Scientist: A loop phenylalanine stands out in this site on ribosome-binding factor A from Geobacillus kaustophilus, and our binder is a nanobody that gathers around it.

The target is: MNIRATRVGEQMKKELSDIISRRLKDPRIGFVTVTDVRVTGDLQQAKVYISVLGDDKQRENTLKALEKAKGFIRSEIGQRIRLRKTPEIFFEIDETMEYGSRIEQLIRQISSDDHPAKEADGEPNNG

The starting nanobody is: EVQLVESGGRLVRTGGSLRLSCAASGRTSDITKVGWFRQAPGKEREVVAAIYSSSGATWHADFVKGRFTISRDNAKNTVYLQMNSLKPEDTAVYYCAAYSHDSDTKEQAIYWGQGTQVTVSS

Here is the predicted structure of the unmutated complex.
């Protein structure tokens, strides 16, 4: 396990969450949660996993908007985390978060009424 | 922490209007975005509209274009959804959600209200 890559990933997760929430002004970016950031051991690439509330159209539109803003996002990261080279950023949908939520949704439809006020799928536990 | 309380959901006739309210309390300065979602029985939860706290920029889903308007009263920490020209297919439980980011720790959280039922009859 590369402790430095893990540490950079944790820093990037926090900074990306802030950038996406507070610095991007494109309203087509939906309700995005940055669920994980995995940085390669050479610190040159970062996969940014996101969860987007809503349907497949919301997820697609959000990815497109984030890709258009990638240059700005990478520039912001470079100002916030002092590395020799800012990692190249790749956005991906978090399949494990989406898969888990979809399975739970199907189970609720079979057994009982849906009560979305239960918040387990809306708040990543990184504790 | 942030607590959200929705209100305003009720039974209305097709073509009618409603205004939903989402009152936020707690650490409301950490809220960066508020949105309205809805879920009809047997359907996936879908985003209806959103508003950015800092800029006031808004977004509305295509299926409500021209009929629903999200707005905000910052003094009351309340976000509204004005719903006009209601159709039976708008029948759902409506939820508000708030994205929160702690500006010091930069930890993120999403808070949900309990929902308010909107029923549109023929």
């Amino acid at each position: 396990m590369n402790i430095r890559a893990t540490r950079v990933g944790e820093q990037m997760k926090k900074e990306l969450s802030d950038i996406i929430s507070r610095r991007l002004k494109d309203p087509r970016i939906g309700f995005v949660t940055v669920t994980d950031v995995r940085v390669t051991g050479d610190l040159q690439q970062a996969k940014v996993y996101i969860s987007v509330l809503g349907d497949d159209k919301q997820r697609e539109n959000t990815l497109k908007a984030l890709e258009k803003a990638k240059g700005f996002i990478r520039s912001e990261i470079g100002q916030r985390i002092r590395l020799r080279k800012t990692p190249e950023i790749f956005f991906e949908i978090d399949e494990t978060m989406e898969y888990g939520s979809r399975i739970e949704q199907l189970i609720r439809q079979i057994s009982s009424d849906d009560h979305p006020a239960k918040e387990a799928d809306g708040e990543p536990n990184n504790g | 922490e942030v607590q959200l309380v929705e209100s305003g959901g009720r039974l209305v006739r097709t073509g009618g209007s409603l205004r939903l309210s989402c009152a936020a309390s707690g650490r409301t300065s950490d809220i960066t975005k508020v949105g309205w979602f809805r879920q009809a029985p047997g359907k996936e939860r879908e985003v209806v509209a959103a508003i950015y706290s800092s800029s006031g920029a808004t977004w509305h889903a295509d299926f409500v274009k021209g009929r629903f308007t999200i707005s905000r009263d910052n003094a009351k920490n309340t976000v509204y959804l004005q719903m006009n020209s209601l159709k039976p297919e708008d029948t759902a439980v409506y939820y508000c959600a708030a994205y929160s980011h702690d500006s010091d720790t930069k930890e993120q959280a999403i808070y949900w209200g309990q929902g308010t039922q909107v029923t549109v009859s023929s």

How do they meet?

Colleague: That residue, Phe31, lies against the binder's Lys33, Phe37 and Tyr99, numbered sequentially rather than by an antibody scheme. Nearby, CDR3 follows a target helix from Lys14 to Arg22. All structures and binding outcomes here are computed predictions, not measurements.

Scientist: Call the best design so far the parent. What does the first trial, Tyr99Gln in CDR3, do?

Colleague: It is predicted to bind more tightly and becomes the parent. Tyrosine hydrogen-bonds to the target backbone at Phe31 and Val32. Glutamine keeps the Val32 bond and still touches Phe31. The pose shifts and binder Asp62 gains a salt bridge to target Lys57, so the smaller side chain may allow better seating.

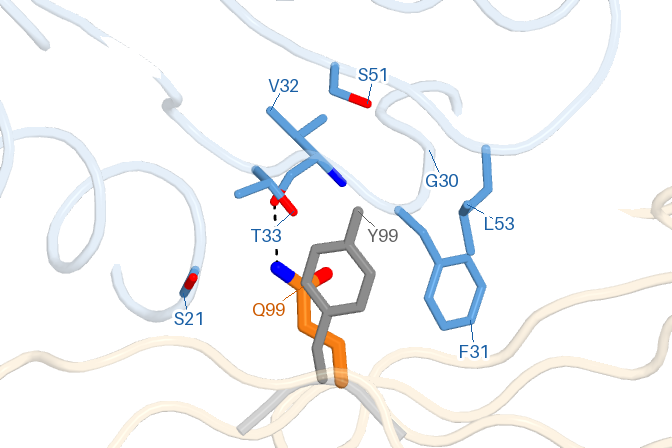
Tyr99Gln beside target Phe31 and Val32, with the old side chain gray, the new one orange and target residues blue. Each close-up shows one of several predicted models, with close polar atoms joined by dashes; the description keeps to bonds found in a majority of the models.

Scientist: And Lys33Val in CDR1, with His101Tyr in CDR3?

Colleague: Predicted binding is about the same, so the parent stays. Valine rests on target Gly30 and Phe31 but loses lysine's hydrogen bond to the Gly30 backbone. Tyrosine covers the target helix without histidine's bonds to Asp18 and Arg22.

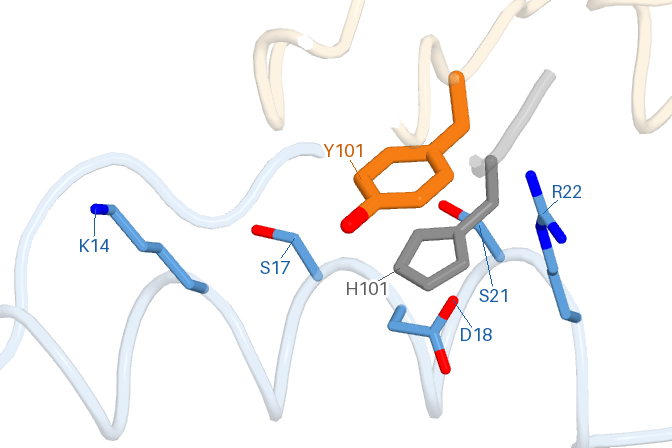
His101Tyr beside target Ser17, Asp18, Ser21 and Arg22.

Scientist: What about Thr32Asp and Lys33Ile, both in CDR1?

Colleague: That pair underperforms in silico and is dropped. Aspartate adds a salt bridge to target Arg22, but isoleucine cannot bond to Gly30. The binder shifts, and its Tyr52 and Trp59 leave target Pro27. Those losses may outweigh the new charge pair.

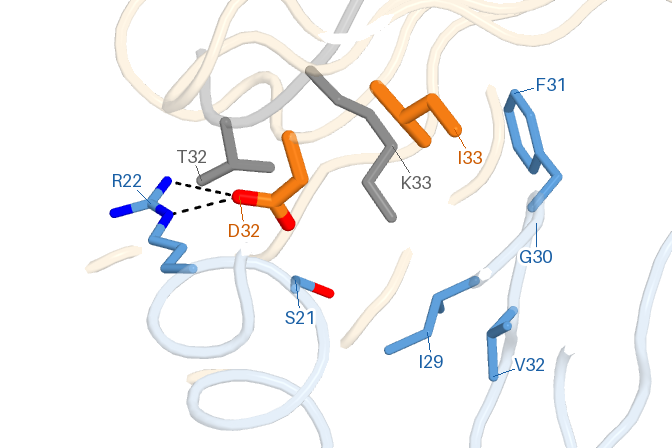
Thr32Asp and Lys33Ile near target Arg22, Gly30 and Phe31.

Scientist: How does Lys33Tyr fare with Gln99Met?

Colleague: It is predicted to bind far more weakly. The parent's residues both touch target Phe31 and bond to the backbone around it. The variant has no reliable modelled placement, so its contacts cannot explain the loss.

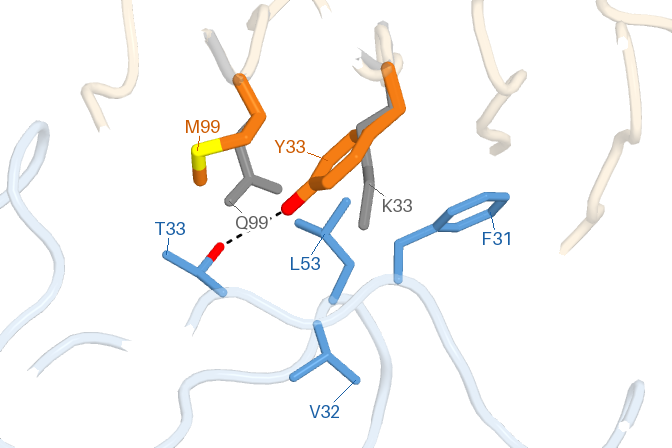
Lys33Tyr and Gln99Met near target Phe31 and Val32, with the old binder overlaid on the new pose.

Scientist: And Gln99Met with His101Arg?

Colleague: This also underperforms badly in silico, again with an uncertain pose. It removes the side chains that bond to target Val32 and Asp18. Methionine is common to both rejected pairs, but is never tested alone.

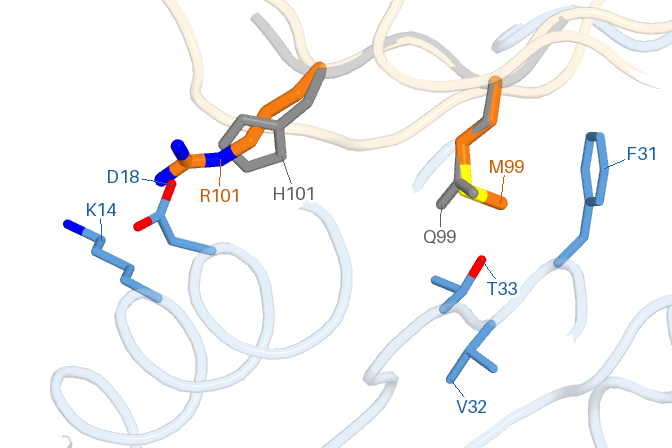
Gln99Met and His101Arg near target Asp18 and Phe31, with the old binder overlaid on the new pose.

Scientist: What does Thr58Ala do in CDR2?

Colleague: It leaves predicted binding essentially unchanged, and the parent stands. Either side chain only grazes target Pro27, so the threonine hydroxyl probably contributes little.

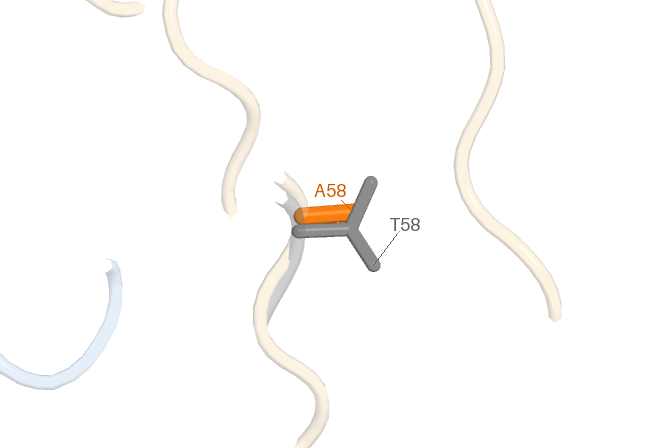
Thr58Ala, with no target residue close enough to draw.

Scientist: Suppose Thr58Ala comes with His101Leu?

Colleague: That design is predicted to bind far more tightly, and both substitutions carry forward. Leucine gives up histidine's hydrogen bonds to target Asp18 but lies along Ser17, Asp18, Ser21 and Arg22, keeping the bond from its own backbone to Arg22. Since Thr58Ala alone is neutral, leucine probably drives the gain. Even polar residues offer carbon surfaces that a nonpolar side chain can cover.

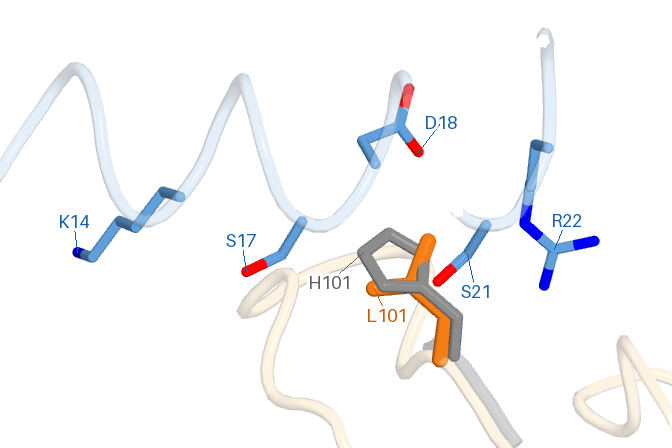
His101Leu beside target Ser17, Asp18, Ser21 and Arg22.

Scientist: Further along CDR3, what about Lys106Phe?

Colleague: It ties with the parent in silico and is not kept. Lysine forms a salt bridge with target Glu15 but sits near the positive Arg80. Phenylalanine still touches Lys14 and Asp18, and losing both attraction and repulsion may roughly cancel.

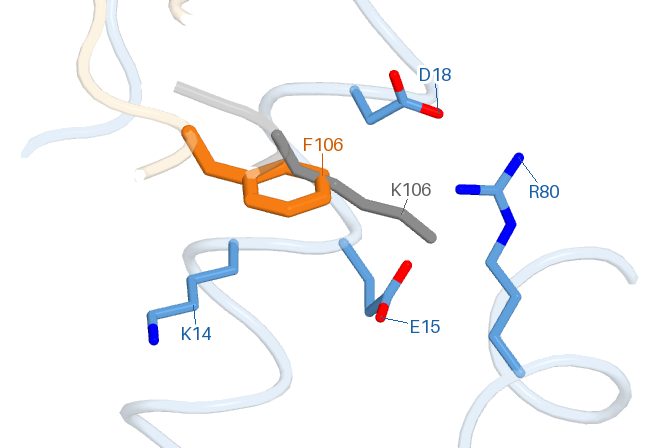
Lys106Phe among target Lys14, Glu15, Asp18 and Arg80.

Scientist: And Ser100Thr with Asp104Arg, in the same loop?

Colleague: Together they slightly outperform the parent in silico and are adopted. Neither position holds a lasting contact with the target, before or after. The pose moves, but the contacts do not explain the gain.

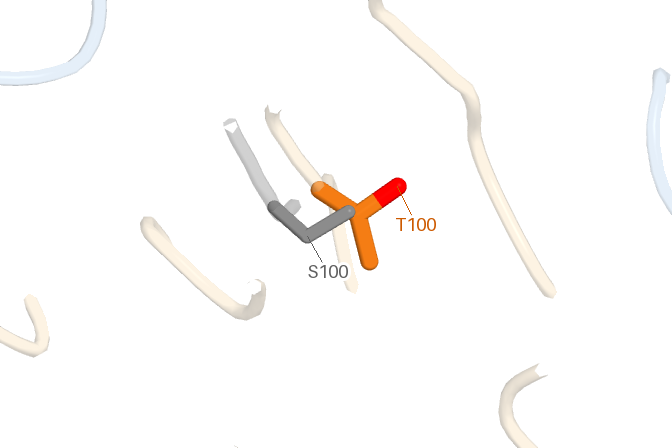
Ser100Thr, with no target residue close enough to draw.

Scientist: What happens with Leu101Arg and Lys106Gln?

Colleague: The variant is predicted to bind much more weakly and is discarded. Arginine pairs with target Asp18, but loses Ser21 and the backbone bond to Arg22, whose positive charge is now beside its own. Glutamine touches only Lys14, giving up Asp18 and the Glu15 salt bridge. The pose shifts, and either substitution could be responsible.

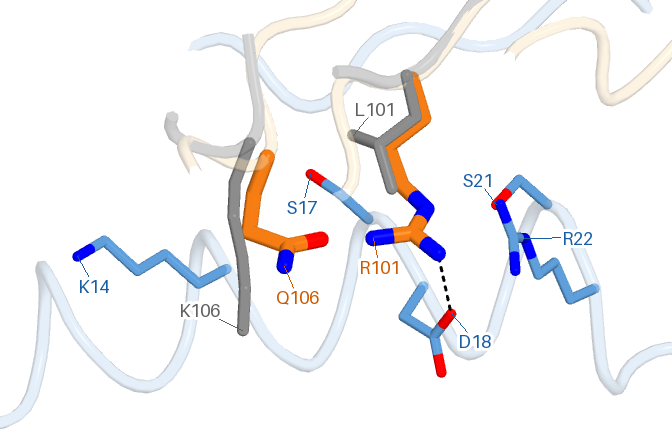
Leu101Arg and Lys106Gln near target Lys14, Asp18 and Arg22, with the old binder overlaid on the new pose.

Scientist: How about Thr105Glu in CDR3?

Colleague: The prediction hardly moves, so threonine stays. Both residues merely brush target Lys14, and glutamate forms no salt bridge with it despite the opposite charge.

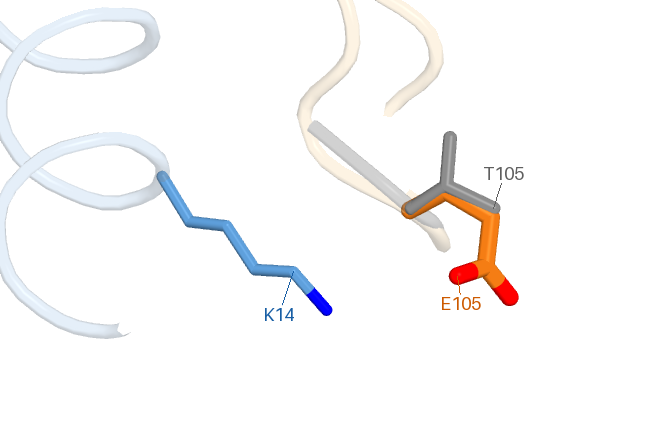
Thr105Glu near target Lys14.

Scientist: And Ala109His, also in CDR3?

Colleague: It underperforms in silico, so alanine remains. Neither residue steadily touches the target, but the binder repositions. Its Leu101 loses target Ser21 and the bond to Arg22, while its Lys106 loses the Glu15 salt bridge. The added bulk may disturb the loop indirectly.

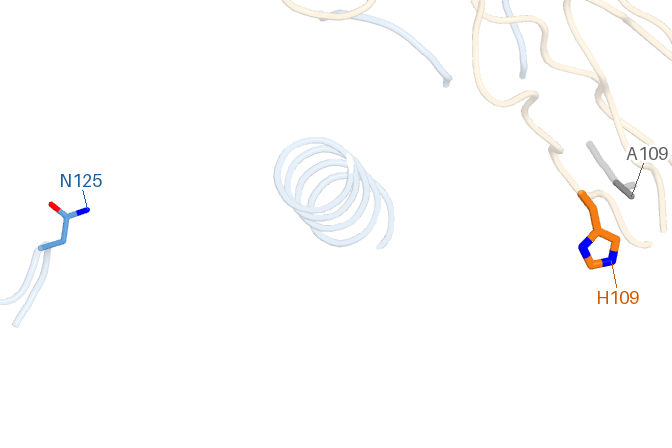
Ala109His near target Asn125.

Scientist: What comes of Lys33Ile with Leu101Val?

Colleague: Predicted binding is far weaker, and the parent is retained. Isoleucine still touches target Gly30 and Phe31, but lysine's bonds to the Ile29 and Gly30 backbone disappear. Valine keeps only the backbone bond to Arg22, apparently too short to cover the helix. This trial cannot separate the two losses.

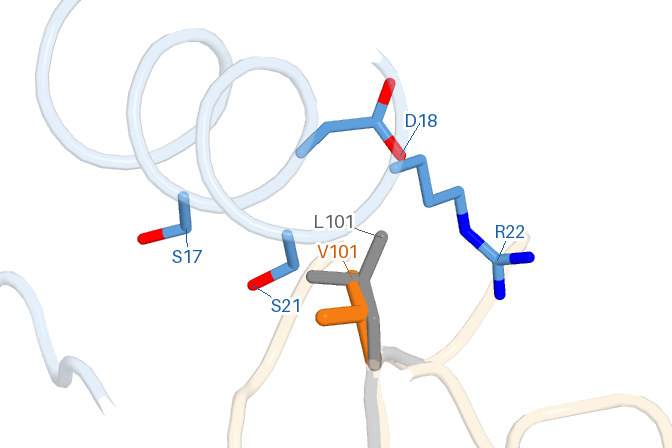
Leu101Val beside target Ser17, Asp18, Ser21 and Arg22.

Scientist: And Ile110Asn with Tyr111Leu, at the base of CDR3?

Colleague: They perform like the parent in silico and are left out. Asparagine preserves the contact with target Leu53 and adds bonds from its backbone to Ala120 and Asn126 in the target's tail, with no evident benefit. Position 111 stays unengaged.

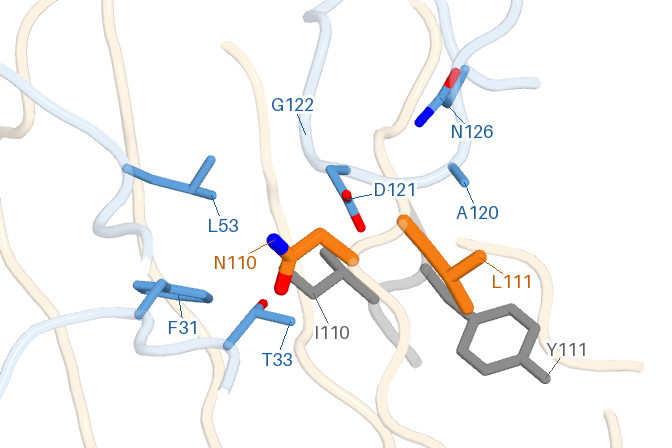
Ile110Asn and Tyr111Leu near target Leu53, Ala120 and Asn126.

Scientist: What does Leu101His do by itself?

Colleague: It is predicted to bind far more weakly, so leucine stays. Histidine touches the same helix residues and adds a hydrogen bond to target Asp18. However, binder Thr32 loses target Arg22, and binder Gln108 loses its Ser17 bond and Thr33 contact. This isolates leucine's value and suggests that fit here matters more than an extra hydrogen bond.

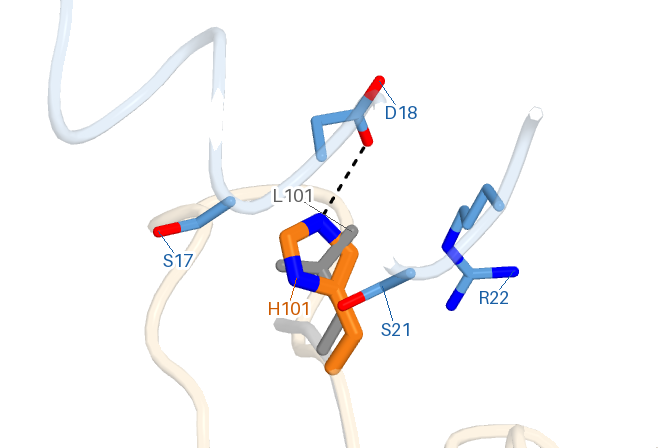
Leu101His beside target Ser17, Asp18, Ser21 and Arg22.

Scientist: Which design is best overall?

Colleague: The one carrying Thr58Ala, Tyr99Gln, Ser100Thr, His101Leu and Asp104Arg. It is predicted to bind far more tightly than the start, with a confidently modelled interface.

Its sequence is: EVQLVESGGRLVRTGGSLRLSCAASGRTSDITKVGWFRQAPGKEREVVAAIYSSSGAAWHADFVKGRFTISRDNAKNTVYLQMNSLKPEDTAVYYCAAQTLDSRTKEQAIYWGQGTQVTVSS

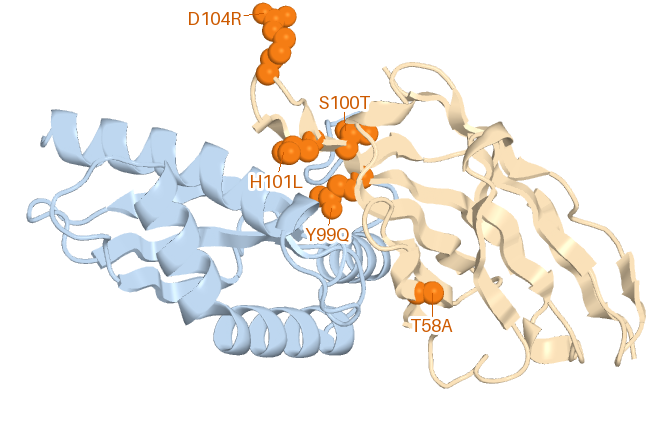
The final complex, with the target pale blue, the binder pale orange and side chains that differ from the start as orange spheres.

Scientist: So what does this target want from a binder?

Colleague: The predictions favor leucine at 101 against the target helix, and glutamine over tyrosine at 99 beside target Phe31. The favored design also bonds to the target backbone through Lys33, Tyr52 and Gln108, and covers target Leu53 with the nonpolar Phe37, Ile110 and Trp112, although most of these are never varied. Positions 58, 105, 106, 110 and 111 tolerate some change.

The predictions disfavor histidine at 101 or 109. They also disfavor arginine or valine at 101, methionine at 99, and isoleucine or tyrosine at 33, though only on the evidence of paired substitutions. Above all, they favor preserving the fit along the helix and around Phe31 over adding a salt bridge or hydrogen bond at its expense.